# Shaping a minibinder against RNA polymerase sigma-70 factor

The starting design is a 66-residue minibinder with three helices, modelled against a bacterial RNA polymerase sigma-70 factor.

Target sequence: MQLISNLDDFELMTLLKADNELAFGEIFKRFDSLLYIYAYKKLQNSEEAKDIVQEVFVHLWRNRKDFELKTTLPGYLYKAVLNKILNVIARKQSETKYISSLQHAIDSDALSADFLIREKDITILIEREIAALPPKMREVFELRKNQYLSNREIAQQLGISEQTVETHMKRALKILRTKLGILIYFCHIL

Starting design: PRRRRGDDDDDEEDERVFELAVEFKRQVPPRYLALFYLLVRIQVFLDLSVSEVRANLERFLRRIRQ

The binder's first helix lies along the target's Leu34, Tyr38 and Tyr78. Its second reaches a hydrophobic surface around Ile122, Leu180 and Ile184, and its third meets His188. All structures here are predictions, and every effect on binding is computed from them rather than measured.

Each step is compared with the parent sequence, the best design up to that point. Substitutions always refer to the binder.

## Step 1

Binder Phe18 nestles among the target's Leu34, Leu35, Tyr38, Pro74 and Tyr78, while binder Asn56 hydrogen-bonds to target His188. What happens with Phe18Val and Asn56Gly?

The pair is predicted to be strongly deleterious, leaving no reliable binding mode. Valine may underfill the pocket and glycine may loosen the third helix, but their effects cannot be separated.

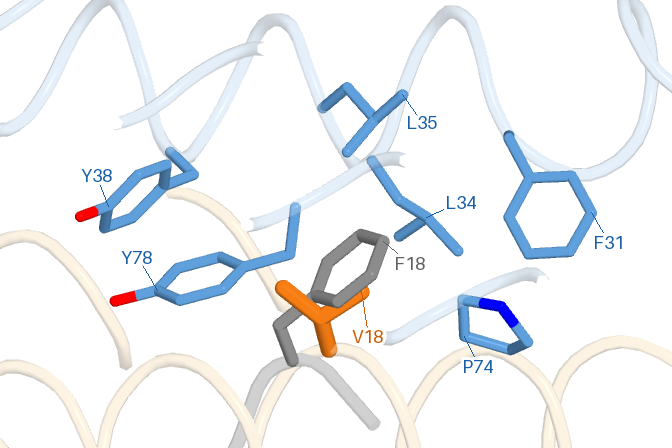
Phe18Val near target Leu34, Tyr38 and Tyr78, with the old side chain gray, the new one orange and target residues blue. The close-ups each come from a single predicted structure, whose polar contacts are dashed; the description keeps to bonds found in a majority of the models.

## Step 2

Binder Arg5 touches target Tyr148 and pairs with the backbone of Ser150. Binder Leu46 rests against target Leu176, Arg177 and Leu180. How do Arg5Glu and Leu46Tyr fare?

They badly underperform in silico, and the complex becomes uncertain. Either the charge reversal or a hydroxyl among leucines could be responsible.

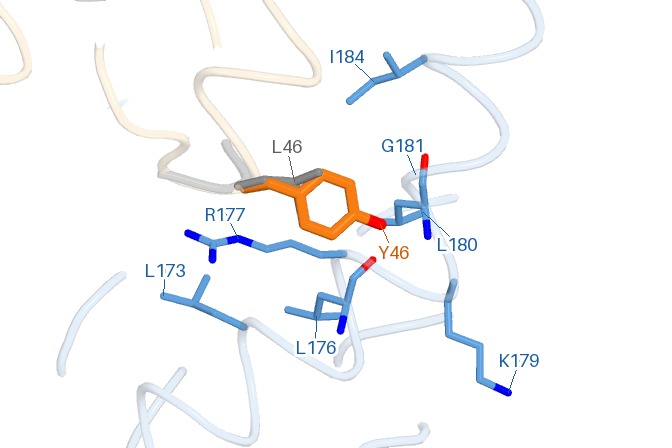
Leu46Tyr, laid onto the earlier design's pose, beside target Leu176, Arg177 and Leu180.

## Step 3

Binder Asp47 forms salt bridges with target Lys41 and Lys145, and binder Arg63 contacts target His188. What if Asp47Gln and Arg63Gln accompany Phe18Val in its pocket?

This variant is far less likely to bind, by the model, and finds no dependable placement. Phe18Val is again under suspicion, though the lost charges could also matter.

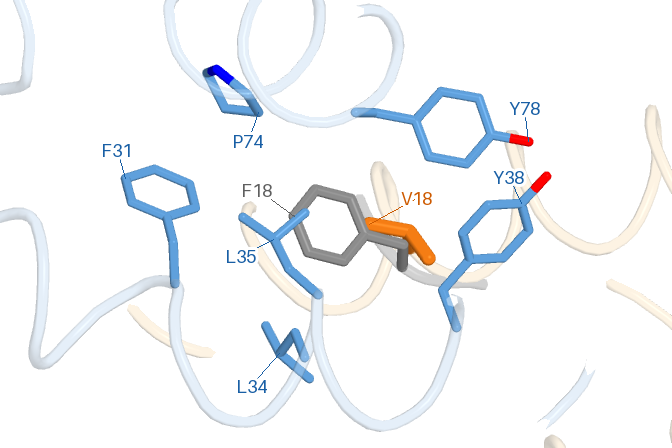
Phe18Val amid target Leu34, Leu35, Tyr38, Pro74 and Tyr78.

## Step 4

Besides pairing with the lysines, binder Asp47 makes a backbone hydrogen bond with target Arg177. What does Asp47Trp do alone?

It is predicted to impair binding severely, with no trustworthy pose remaining. This positively charged site probably needs a compact acid, which neither tryptophan nor glutamine supplies.

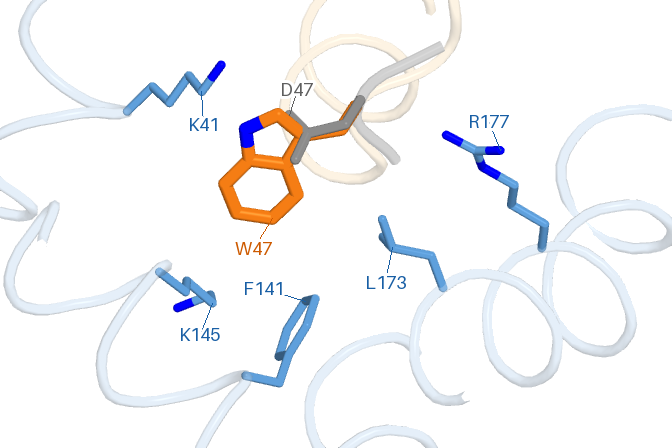
Asp47Trp beside target Lys41, Lys145 and Arg177.

## Step 5

Binder Glu15 leans on target Tyr78 and forms a salt bridge with Lys79. What comes of Glu15Gln?

The substitution is predicted to be beneficial and enters the parent sequence. Gln15 keeps the Tyr78 contact but gives up the salt bridge, and binder Asp11 and Val22 each lose a contact. These losses do not explain the gain, although a neutral amide might sit more comfortably in this acidic stretch of the binder.

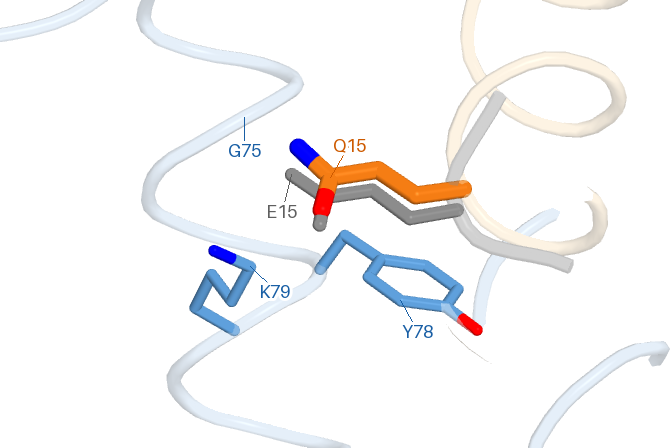
Glu15Gln next to target Gly75, Tyr78 and Lys79.

## Step 6

Binder Gln15 now lies against target Tyr78. How does Gln15Leu compare?

By the model, binding becomes much less likely. Leucine touches target Gly75 as well as Tyr78, but binder Asp11 loses its salt bridge to target Lys42. The position seems to prefer a polar tip to a branched hydrophobic one.

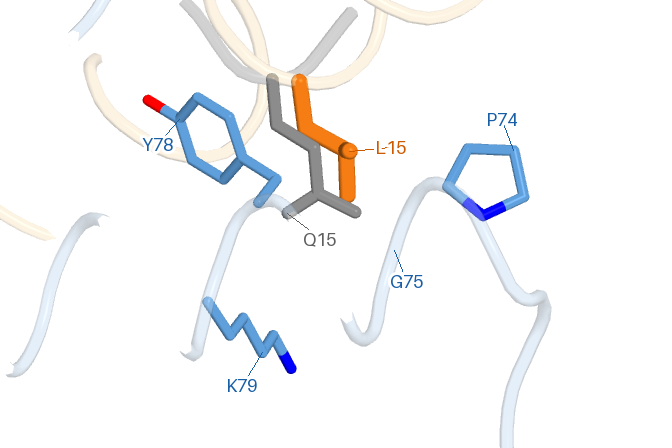
Gln15Leu near target Pro74, Gly75, Tyr78 and Lys79.

## Step 7

Binder Val17 touches target Tyr38, binder Leu38 meets target Arg118 and Ile122, and binder Ile42 contacts target Ile122, Leu183 and Ile184. What follows from Val17Thr, Leu38Gln and Ile42Val?

The trio outperforms the parent sequence in silico and is carried forward. Thr17 hydrogen-bonds to target Tyr38, as does the backbone of Phe18. Gln38 stays against Ile122, and Val42 keeps Ile122 and Ile184. The new hydrogen bonds may help, but no single substitution can be credited.

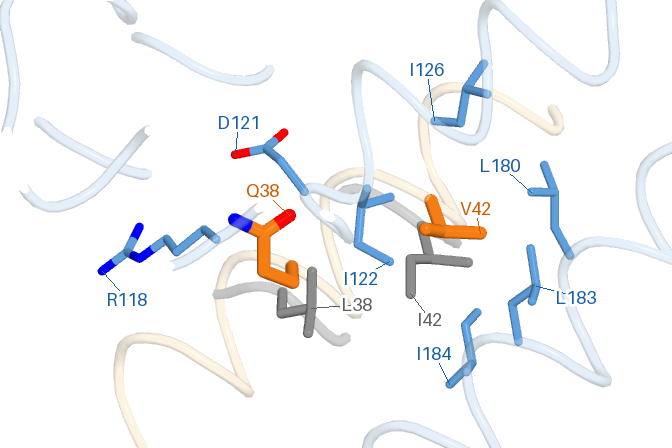
Ile42Val and Leu38Gln near target Arg118, Ile122, Leu183 and Ile184.

## Step 8

Neither Phe24 nor Tyr32 of the binder has a lasting contact with the target. Do Phe24Leu and Tyr32Phe make a difference?

They are predicted to be neutral, so the parent sequence stays. Leu24 remains clear of the target and Phe32 only grazes its Leu190, suggesting that both are peripheral.

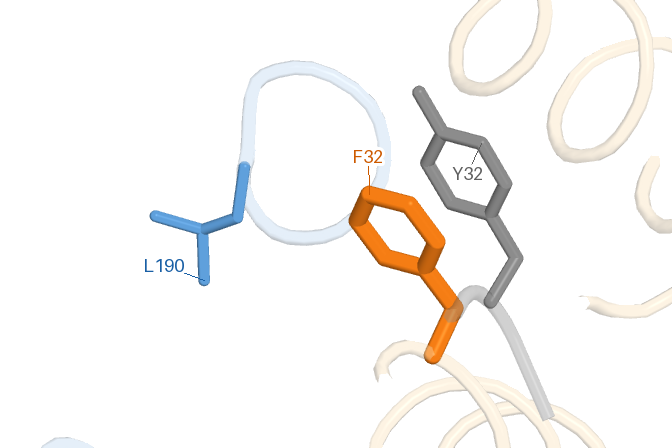
Tyr32Phe with target Leu190.

## Step 9

With Phe24 left in place, what does Tyr32Phe do to the binder's uncommitted tyrosine?

Predicted binding is essentially unchanged, and the substitution is not kept. The ring again brushes target Leu190, apparently too lightly to matter.

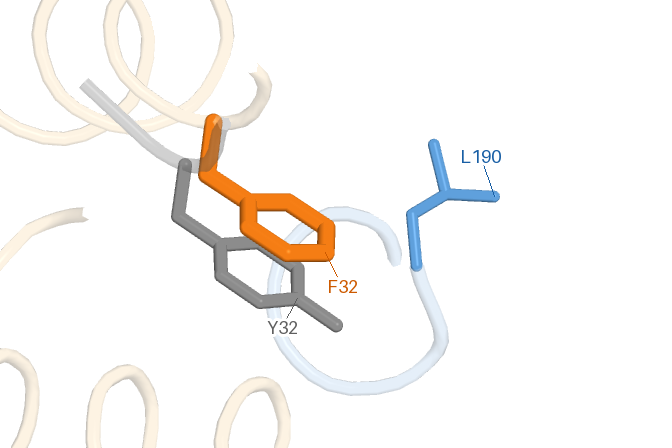
The single substitution Tyr32Phe near target Leu190.

## Step 10

Binder Tyr37 covers target Ser33, Leu34 and Ile37, binder Leu39 touches target Ile184, and binder Leu46 sits by target Leu176, Arg177 and Leu180. What about Tyr37Phe, Leu39Tyr and Leu46Phe?

The set performs on a par with the parent sequence in silico and is not adopted. Each keeps its contacts, and Phe37 adds target Phe115. Since a ring fits at position 46 here, bulk alone is an unlikely explanation for step 2.

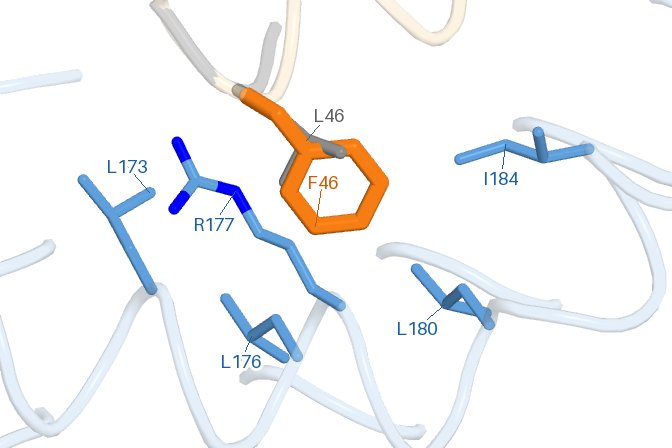
Leu46Phe against target Leu176, Arg177 and Leu180.

## Step 11

Binder Leu33, on the second helix, makes no persistent target contact. Does Leu33Glu matter?

On its own it is predicted to be neutral and is set aside. Glu33 also stays off the target, while binder Lys25 loses hydrogen bonds to the backbone of target Lys29 and Arg30 at no evident cost.

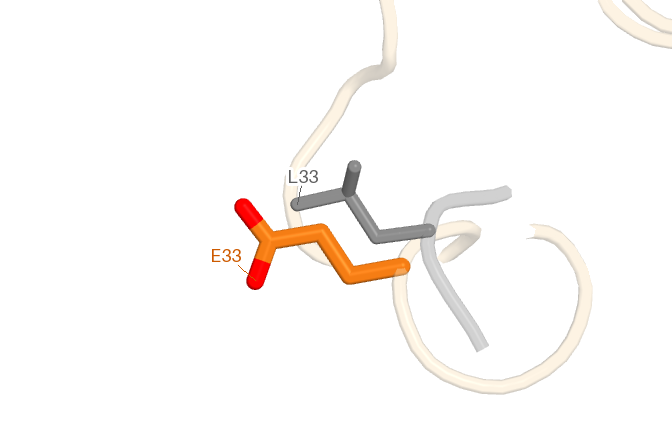
Leu33Glu, with no target residue close enough to be drawn.

## Step 12

Binder Arg3 has no regular partner, Gln15 touches target Tyr78 and Lys79, and Phe18 fills its pocket. How do Arg3Tyr, Gln15Lys and Phe18Leu turn out?

Together they are predicted to impair binding sharply. Tyr3 finds no partner, Lys15 trades target Lys79 for Gly75, and Leu18 retains only Leu34 and Tyr78. The Thr17 hydrogen bond also disappears. An underfilled pocket is a plausible cause, as is placing a positive charge near Lys79.

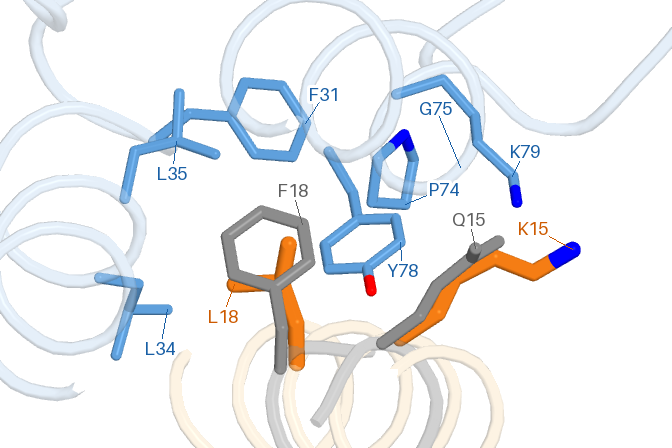
Phe18Leu and Gln15Lys near target Leu34, Gly75, Tyr78 and Lys79.

## Step 13

Binder Tyr37 lies over target Ser33, Leu34 and Ile37, whereas binder Gln43 now lacks a steady contact. What is the effect of Tyr37Asp with Gln43Met?

The variant is about as likely to bind, by the model, and the parent sequence stands. Asp37 hydrogen-bonds to target Ser33, as does binder Lys25, perhaps offsetting the lost ring. Met43 makes no lasting contact.

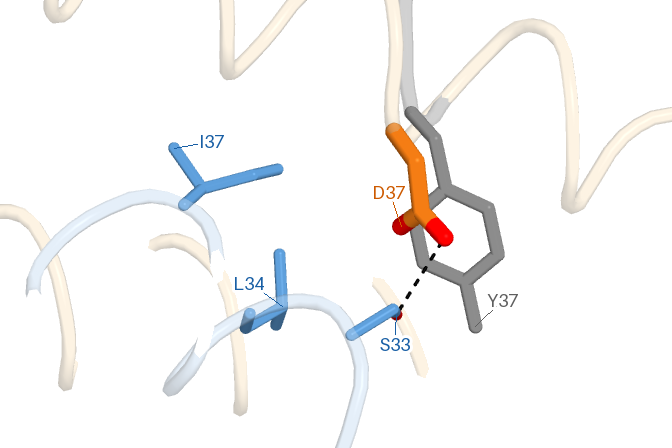
Tyr37Asp beside target Ser33, Leu34 and Ile37.

## Step 14

Binder Phe18 spans the pocket from target Leu34 to Tyr78, and binder Gln38 touches target Ile122. What do Phe18Ile and Gln38Arg bring?

They are predicted to be highly deleterious. Ile18 reaches only target Tyr38 and Tyr78, and the Thr17 hydrogen bond goes. Arg38 gains a salt bridge to target Asp121 but approaches the like-charged Arg118. Either could hurt, though every variant with a smaller residue at position 18 has fared badly.

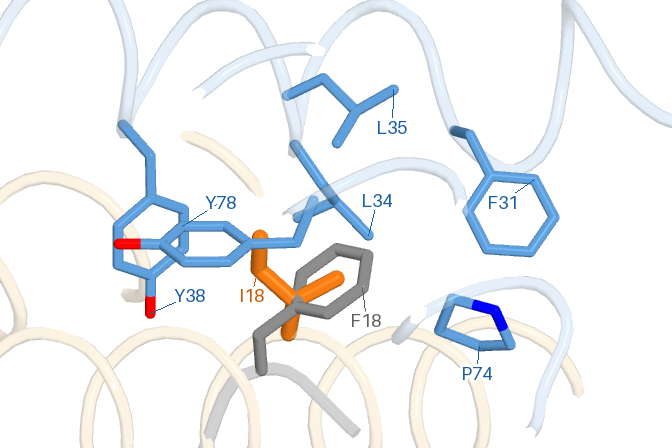
Phe18Ile among target Leu34, Leu35, Tyr38, Pro74 and Tyr78.

## Step 15

Binder Leu33 and Gln43 both lack stable target contacts in the parent sequence. What happens when Leu33Glu and Gln43Met are combined?

The combination is predicted to improve binding and is kept. Glu33 still touches nothing on the target and Met43 just skims its Leu180, but the pose shifts. Binder Leu35 gains target Ile122 and Cys187, binder Gln38 gains target Asp121, and binder Lys25 lets go. Both substitutions appeared earlier in neutral variants, so the benefit may come from the two jointly reseating the binder.

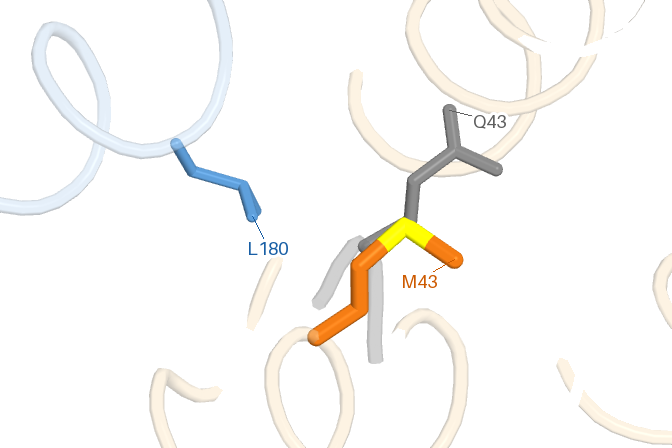
Gln43Met near target Leu180.

## The resulting design

The best design overall is that of step 15, carrying Glu15Gln, Val17Thr, Leu33Glu, Leu38Gln, Ile42Val and Gln43Met. It far outperforms the starting design in silico, and its interface is predicted with confidence.

Final sequence: PRRRRGDDDDDEEDQRTFELAVEFKRQVPPRYEALFYQLVRVMVFLDLSVSEVRANLERFLRRIRQ

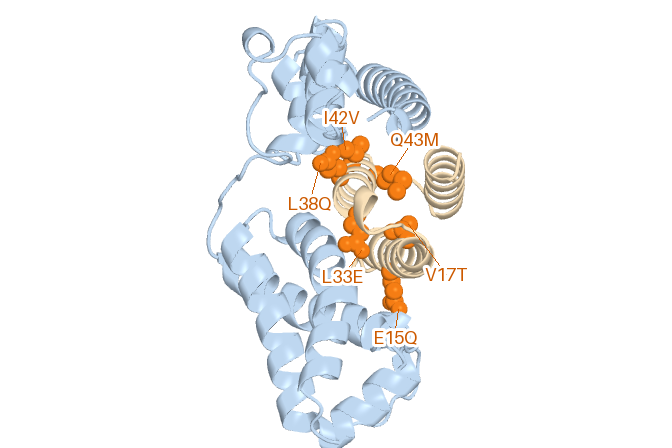
The whole final complex, with the target pale blue, the binder pale orange and side chains that differ from the start as orange spheres.

## What this target wants

The predictions favor a compact acid at binder position 47, between target Lys41 and Lys145. They also favor phenylalanine at 18, filling the pocket around target Leu34, Tyr38 and Tyr78, although it was only replaced alongside other substitutions. Nearby, they favor a neutral amide at 15, and the best design has a hydroxyl at 17 that bonds to target Tyr38.

On the second helix, the modelled interface uses hydrophobic residues at 35, 39, 42, 45 and 46 to cover the target surface that includes Ile122, Phe141, Leu176 and Leu180. Binder Asp11 and Asp14 add salt bridges to target Lys42. Positions 24, 32 and 37 appear tolerant, while Glu33 and Met43 are favored as a pair.

The predictions argue against tryptophan at 47, leucine at 15 and smaller aliphatic residues at 18. Lysine at 15 and arginine at 38, each near a positive target residue, also merit caution, though neither was tried alone.